# A nanobody against an acidic face of a DUF3052 protein

The surface covered by this nanobody was rich in aspartate and glutamate. It consisted mostly of loops, together with short helical stretches and hydrophobic side chains from the strands. The target was a DUF3052 domain-containing protein from Actinomycetes.

Target sequence: MSATAGQAQSERSLAERLGFKASQVVQEIGYDDDCDEELRRSIEAVIGGELVDEDYEDVVDVVVLWWRDEDGDLVDGLVEARTSLADGGHIWLLTPKVGREGHVEPSDIGESAPTAGLSQTSSMSAAQDWSGTRLVAPKVRR

Starting nanobody: QVQLVESGGGLVQAEGSLRLSCLVSGDLFDKSSLGWYRQAPGKQREFVARIFSPRFTIYADSVRGRFTISKDNSKKTLYLQMGSLQPEDTAVYYCRLGKKDSYWGQGTQVTVSS

In silico complex, binder last:
Amino acid sequence: MSATAGQAQSERSLAERLGFKASQVVQEIGYDDDCDEELRRSIEAVIGGELVDEDYEDVVDVVVLWWRDEDGDLVDGLVEARTSLADGGHIWLLTPKVGREGHVEPSDIGESAPTAGLSQTSSMSAAQDWSGTRLVAPKVRR
Amino acid sequence: QVQLVESGGGLVQAEGSLRLSCLVSGDLFDKSSLGWYRQAPGKQREFVARIFSPRFTIYADSVRGRFTISKDNSKKTLYLQMGSLQPEDTAVYYCRLGKKDSYWGQGTQVTVSS
Repeated sequence: MSATAGQAQSERSLAERLGFKASQVVQEIGYDDDCDEELRRSIEAVIGGELVDEDYEDVVDVVVLWWRDEDGDLVDGLVEARTSLADGGHIWLLTPKVGREGHVEPSDIGESAPTAGLSQTSSMSAAQDWSGTRLVAPKVRR
Repeated sequence: QVQLVESGGGLVQAEGSLRLSCLVSGDLFDKSSLGWYRQAPGKQREFVARIFSPRFTIYADSVRGRFTISKDNSKKTLYLQMGSLQPEDTAVYYCRLGKKDSYWGQGTQVTVSS
């Protein structure tokens, strides 16, 4: 017998596996009806607050960027995602998995991230239909 | 139930301007992205522009700098301001709400004469 997803306290939540922490300010960019609502709720539960949207203009600890191949130039999206990011912060780039509409090839992420001044530190399944790629600024002179 | 109704199309001379509107009935206007697509005769439907928020808009390369997407939440209306129109912009323009459970309008004809 398996626990119902998101119902039991016996497993780490989706957000905990992605490293979200209490009291972080997390900006969400690119939200649409194809996004994983369970992941969004998990993040809000862990950080103890709501996700802020694209219009938020103060410093954030993490940006969650939902990106599909048809959303345009990924470099432009990543540059936008960096705008309010704190020193030591990171971006979770969420892209549809292989076989889904809007799938983004890992090689395209690998080419776009350095152009936007970012390095990939990890990747993993973020949700059933979404891959996550963790990106940070490579120059740590702080 | 969600309905999308486009308007504002018509015949215009090259270098002219038009403003398209898409009235969205129902309560999904604020919960999903809105976008414009177009289909020219004999061609596949193609993406034109999408708006997630006033600060986050996406354009096809062919229209960047000439077209502006916007929305008015109080009127539940999506707009496409089209400037510097060329004959190649001739198409039926469709509005779309959402990506997974997409809703489409009936389309409005834009014809740009040379």

All structures and binding outcomes here came from computation, and none was measured. Residues are numbered sequentially along each chain, without an antibody numbering scheme. Each design was built on the running best and compared with it.

## CDR3 and CDR2 at the acidic loops

Our model suggested that K100R, in CDR3, did not affect recognition of the target. Like lysine, arginine lay against target Asp33 and Asp34 and kept a backbone hydrogen bond to Asp33. An added bond to that residue's backbone brought no evident benefit, and Lys100 stayed.

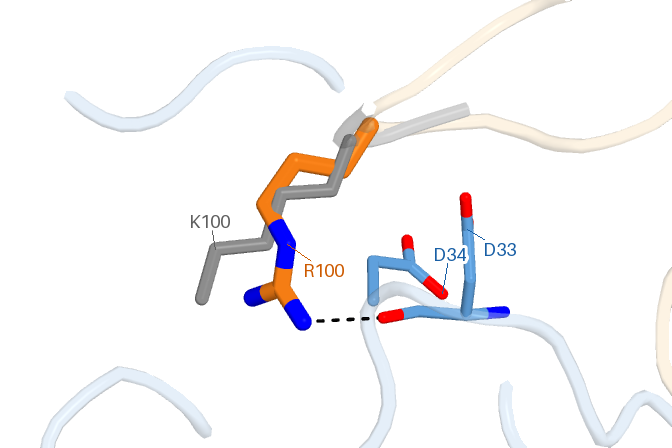
K100R beside target Asp33 and Asp34, with the old side chain gray, the new one orange and target residues blue. These views use one predicted model apiece and draw its polar contacts as dashes; some don't hold up in repeat predictions, and the text doesn't count them.

What S53D and P54Y, together in CDR2, did to predicted binding was weaken it. Binder Ser53 had rested against target Glu54, while Pro54 only grazed target Asp55. The variant could not be placed reliably, leaving no new contacts to interpret.

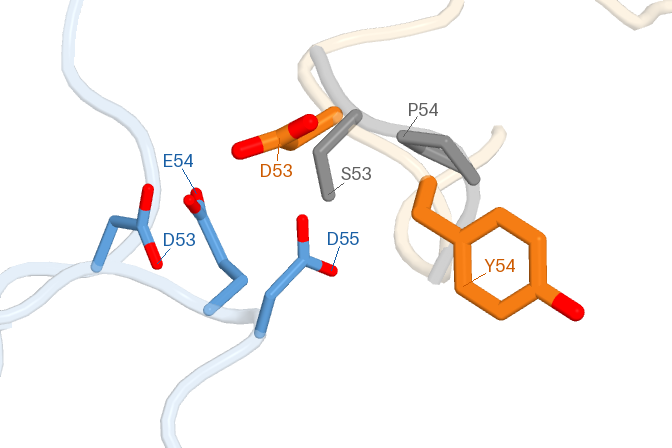
S53D and P54Y with target Asp53, Glu54 and Asp55.

The S53D variant's computed affinity was far lower than that of the running best. Again no dependable pose emerged, but a carboxylate beside target Glu54 would plausibly be repelled. Aspartate alone was therefore enough to account for the previous loss, and Ser53 stayed.

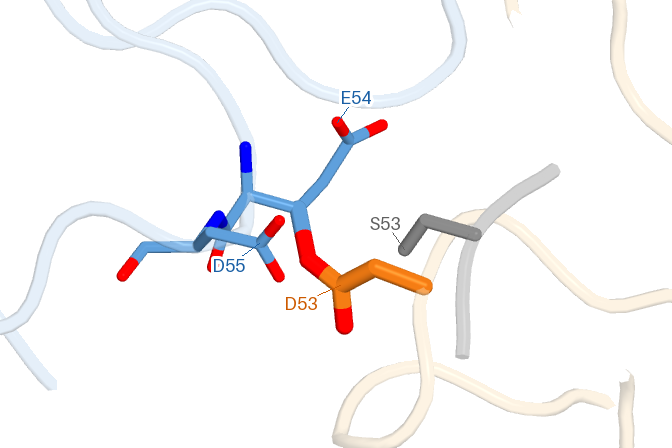
S53D near target Glu54 and Asp55.

## Target Asp32 and the patch around Ile29

The thing to know about S33T, in CDR1, was that it greatly strengthened the modelled interaction. Threonine kept serine's backbone and side-chain hydrogen bonds to target Asp32 and also packed against it, probably through the extra methyl group. Elsewhere, binder Arg50 gained contacts with target Glu70 and Asp71, and Phe52 reached target Ile29, although Phe56 left target Glu54 and Lys99 lost a backbone bond. This design became the running best.

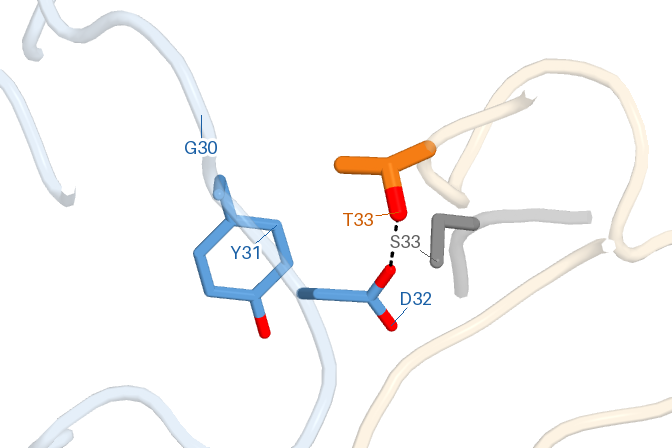
S33T with target Gly30, Tyr31 and Asp32.

With F56Y, in CDR2, predicted affinity went sharply down. Phenylalanine had lain against target Ile29, Gly77, Glu80 and Ala81. Tyrosine kept most of that packing and hydrogen-bonded to the Gly77 backbone, so the contacts did not readily explain the drop. Perhaps burying a hydroxyl cost more than the bond repaid.

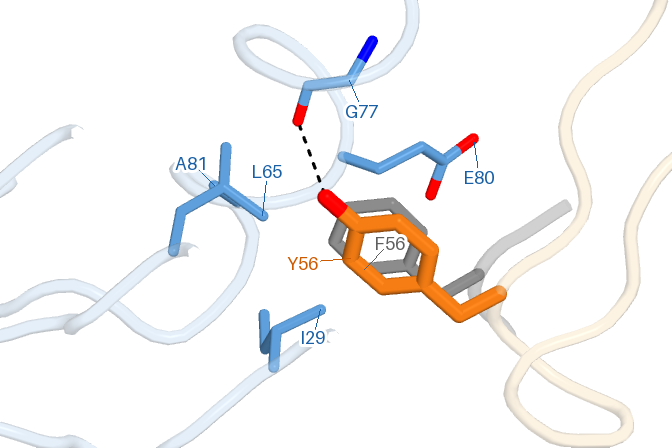
F56Y among target Ile29, Leu65, Gly77, Glu80 and Ala81.

The binder bearing F52S and D101F was predicted to engage the target far less tightly than the running best. In CDR2, serine traded the ring's packing on target Ile29, Gly30 and Trp67 for a hydrogen bond to target Glu54. In CDR3, Phe101 kept the backbone bond to target Asp33 and removed a nearby like charge. Lost aromatic packing seemed the likelier cause, though neither substitution was tested alone.

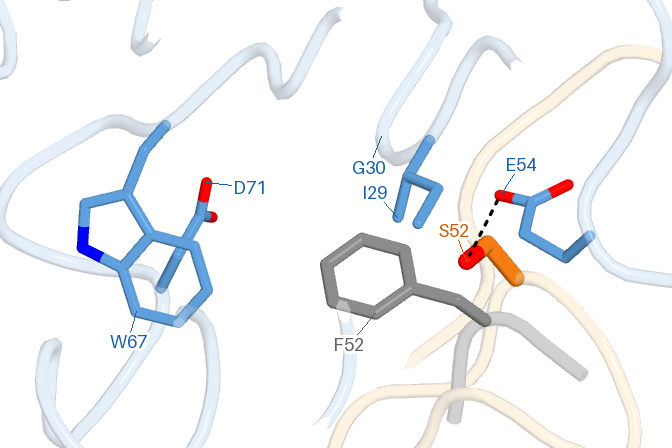
F52S with target Ile29, Gly30, Glu54, Trp67 and Asp71.

## CDR3 and the target's Glu70–Asp71 pair

Our model suggested that I58E and K99H together severely hindered recognition. In CDR2, Ile58 had packed against target Trp67, Gly72 and Asp76, while in CDR3, Lys99 had formed salt bridges with target Glu70 and Asp71. No trustworthy pose was found, but the pair added negative charge and removed positive charge opposite an acidic surface.

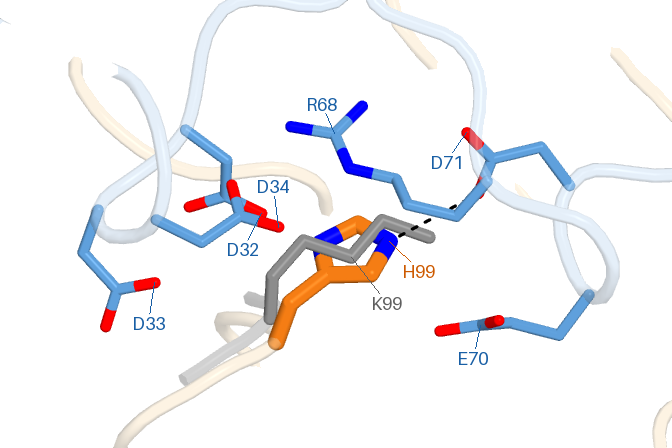
K99H with target Asp32, Asp33, Asp34, Arg68, Glu70 and Asp71.

What K99H alone did to computed binding was weaken it. Histidine made hydrogen bonds with target Asp32, Asp33 and Asp71, but this mostly neutral side chain lost both salt bridges. The milder decline suggested that I58E had added a penalty of its own.

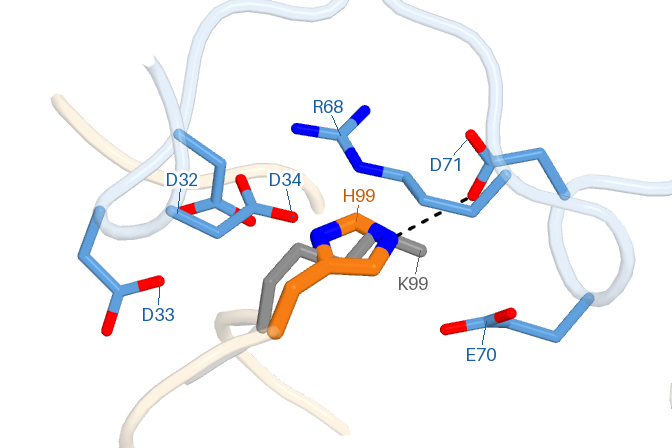
K99H alone, among target Asp32 to Asp34, Arg68, Glu70 and Asp71.

The K99N variant's predicted affinity was far lower than that of the running best. The short amide hydrogen-bonded to target Asp32 but reached neither Glu70 nor Asp71. Position 99 apparently needed length and positive charge, even with the target's Arg68 close by, and lysine stayed.

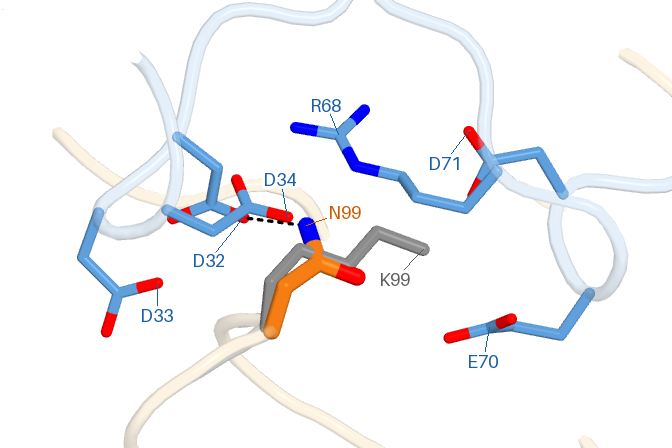
K99N with target Asp32 to Asp34, Arg68, Glu70 and Asp71.

## The tip of CDR2

The thing to know about R55G was that it greatly weakened the modelled interaction. Binder Arg55 had lain against target Glu57 and formed a salt bridge with it. The variant's pose was uncertain, but glycine would remove that pairing and might also loosen the loop.

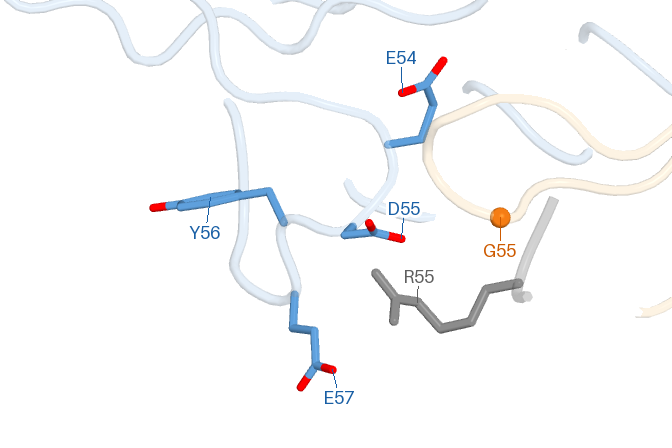
R55G laid onto the earlier design's pose, near target Glu54, Asp55, Tyr56 and Glu57.

For R55T with F56L, computed affinity fell steeply. Threonine hydrogen-bonded to target Glu80 in place of the Glu57 salt bridge. Leucine touched target Trp67, Asp76, Gly77 and Glu80 but gave up Ile29 and Ala81, and binder Phe52 also left Ile29. Either substitution could have contributed.

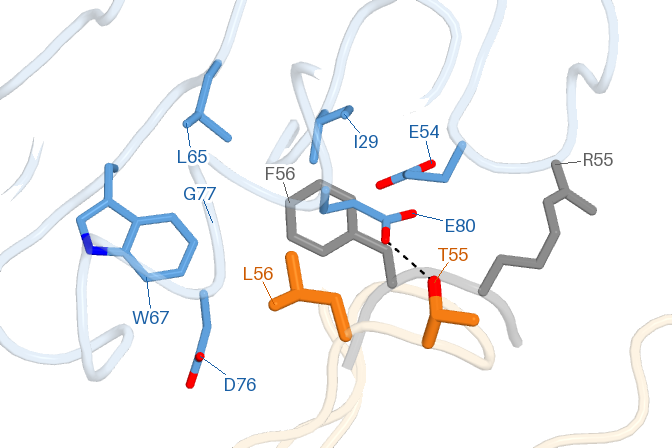
R55T and F56L with target Ile29, Glu54, Leu65, Trp67, Asp76, Gly77 and Glu80.

The binder bearing S32Q and F56L was expected to engage the target less tightly than the running best. In CDR1, serine had scarcely reached target Asp32, whereas glutamine rested on Asp33. Leu56 packed only against target Glu80, and binder Arg55 gained a salt bridge to that residue. Both leucine designs lost the Ile29 contacts, hinting that the ring mattered, although F56L was never isolated. Neither was kept.

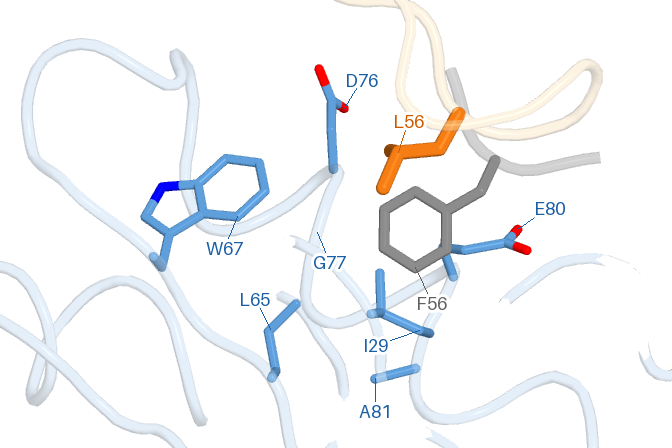
F56L with target Ile29, Leu65, Trp67, Asp76, Gly77, Glu80 and Ala81.

## Around target Asp32, Asp33 and Glu54

Our model suggested that S32R enhanced recognition of the target. Where serine had made only a glancing contact, arginine packed against target Asp32 and Asp33 and formed salt bridges with both. A long cationic side chain evidently suited these adjacent carboxylates, and this design became the running best.

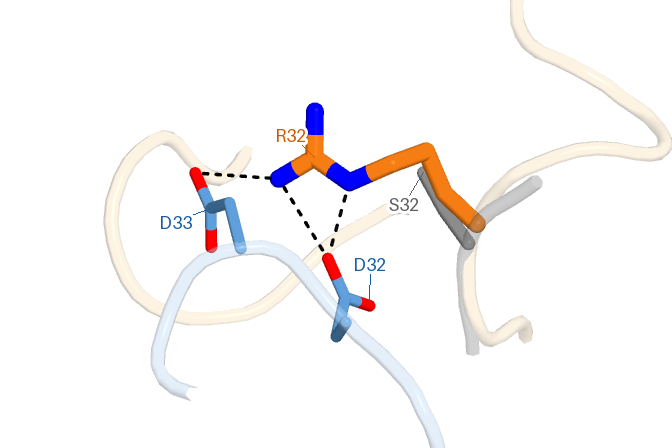
S32R beside target Asp32 and Asp33.

What G98N, in CDR3, did to predicted binding was weaken it. Glycine had lightly brushed target Asp32, while asparagine packed against Asp33 and hydrogen-bonded to it. However, binder Arg32 lost its Asp33 salt bridge and Thr33 its packing on target Asp32. The new side chain may have disturbed more valuable contacts than it made, and Gly98 stayed.

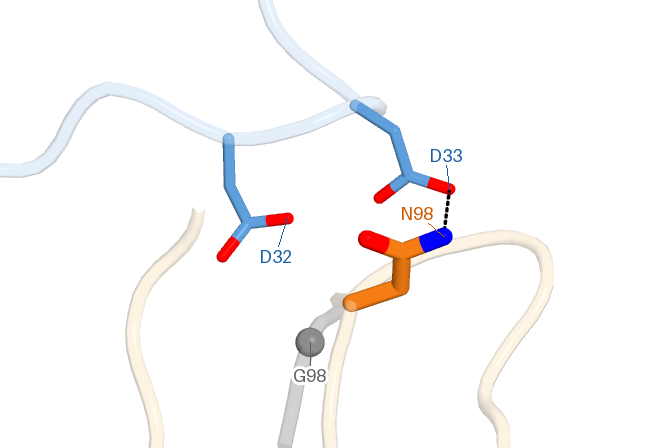
G98N beside target Asp32 and Asp33.

Tried on this newer background, the K100R variant had about the same computed affinity as the running best. Arginine again kept lysine's contacts with target Asp33 and Asp34 and added a hydrogen bond to the Asp33 backbone. The two basic residues seemed interchangeable, and lysine remained.

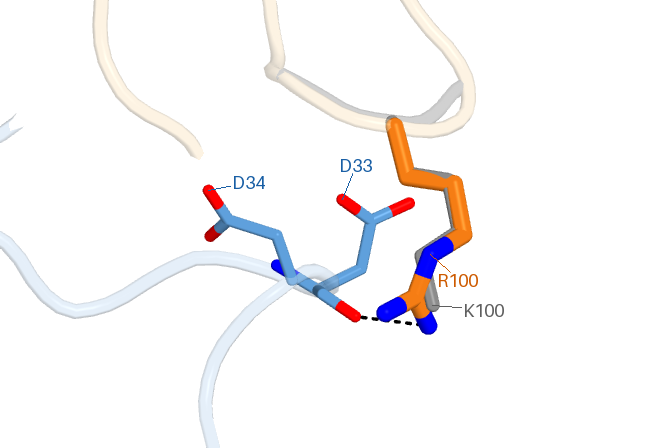
K100R with target Asp33 and Asp34.

The thing to know about S53H with D101I was that the pair strengthened the modelled interaction. Histidine, like serine, rested against target Glu54, and binder Phe52 gained contact with target Asp71. Isoleucine preserved the backbone bond to target Asp33 while removing a carboxylate near it. Relief of repulsion was plausible, but the credit could not be divided. Both substitutions entered the running best.

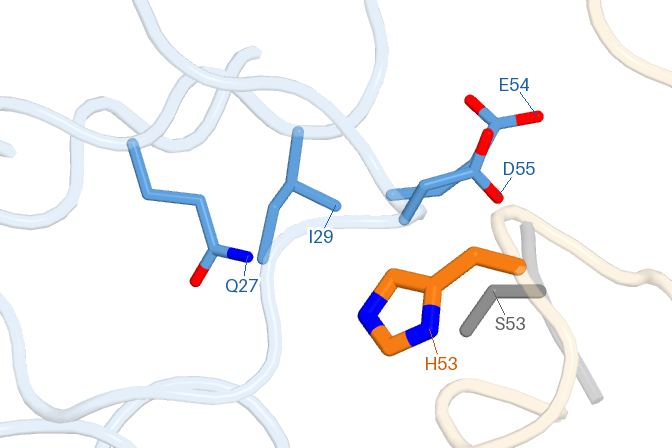
S53H with target Gln27, Ile29, Glu54 and Asp55.

## The flanks of CDR2

With Y59W, predicted affinity dropped sharply. Both rings only skimmed target Asp76. Binder His53 gained contact with target Asp55 and Phe52 lost its contact with target Asp71, but these small shifts did not explain so large a decline. Tyr59 stayed.

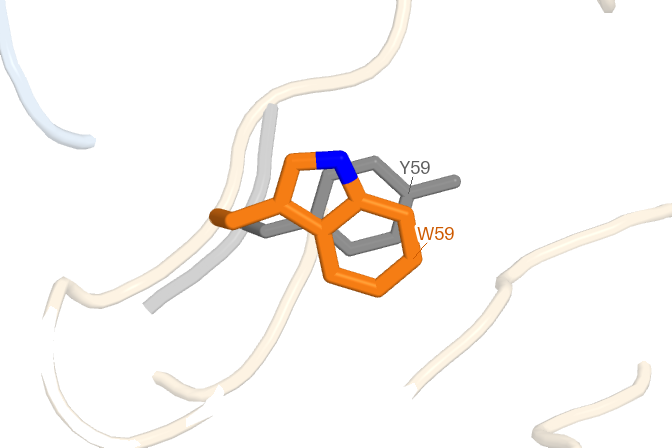
Y59W, with no target residue close enough to be drawn.

The binder bearing R50N was predicted to engage the target less tightly than the running best. Arginine had packed against target Asp71, formed a salt bridge with it and hydrogen-bonded to the backbones of Glu70 and Asp71. Asparagine offered only hydrogen bonding to Asp71, probably lacking the reach and charge for more. Arg50 stayed.

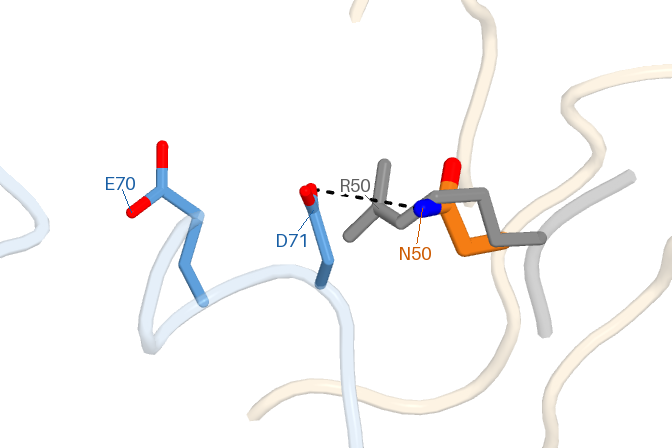
R50N beside target Glu70 and Asp71.

## The interface as a whole

The best design overall carried S32R, S33T, S53H and D101I. Its predicted binding was far better than the starting nanobody's, and its interface was modelled with confidence.

Final nanobody: QVQLVESGGGLVQAEGSLRLSCLVSGDLFDKRTLGWYRQAPGKQREFVARIFHPRFTIYADSVRGRFTISKDNSKKTLYLQMGSLQPEDTAVYYCRLGKKISYWGQGTQVTVSS

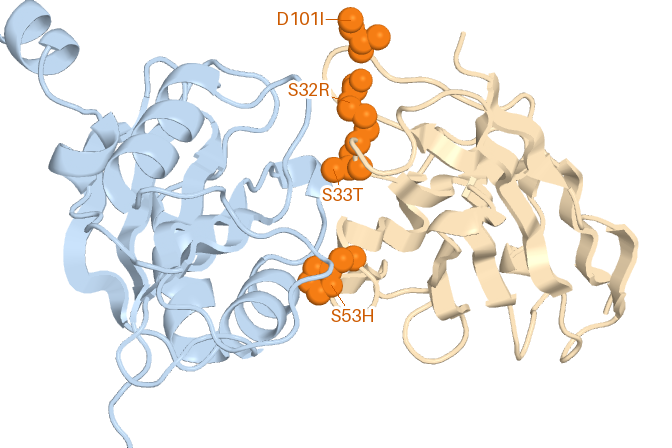
The final complex, with the target pale blue, the binder pale orange and side chains that differ from the start as orange spheres.

The predictions favored long, positively charged binder side chains opposite the target's carboxylates: Arg32 at Asp32, and Arg50 and Lys99 at the Glu70–Asp71 pair. They also favored keeping Arg55, although its Glu57 salt bridge was absent from the final model. Position 33 did best with threonine, which both hydrogen-bonded to and packed against target Asp32, while position 100 accepted lysine or arginine.

Around target Ile29 and Trp67, the predictions favored hydrophobic packing by binder Phe52, Phe56 and Ile58, though only position 56 was tested singly. His53 and Ile101 were favored as a pair. The changes to avoid were new acidic residues facing this surface, neutral replacements for the salt-bridging residues, a hydroxyl on the ring at 56, and extra bulk at 59 or 98. A new hydrogen bond was generally a poor trade when it cost a salt bridge or aromatic packing.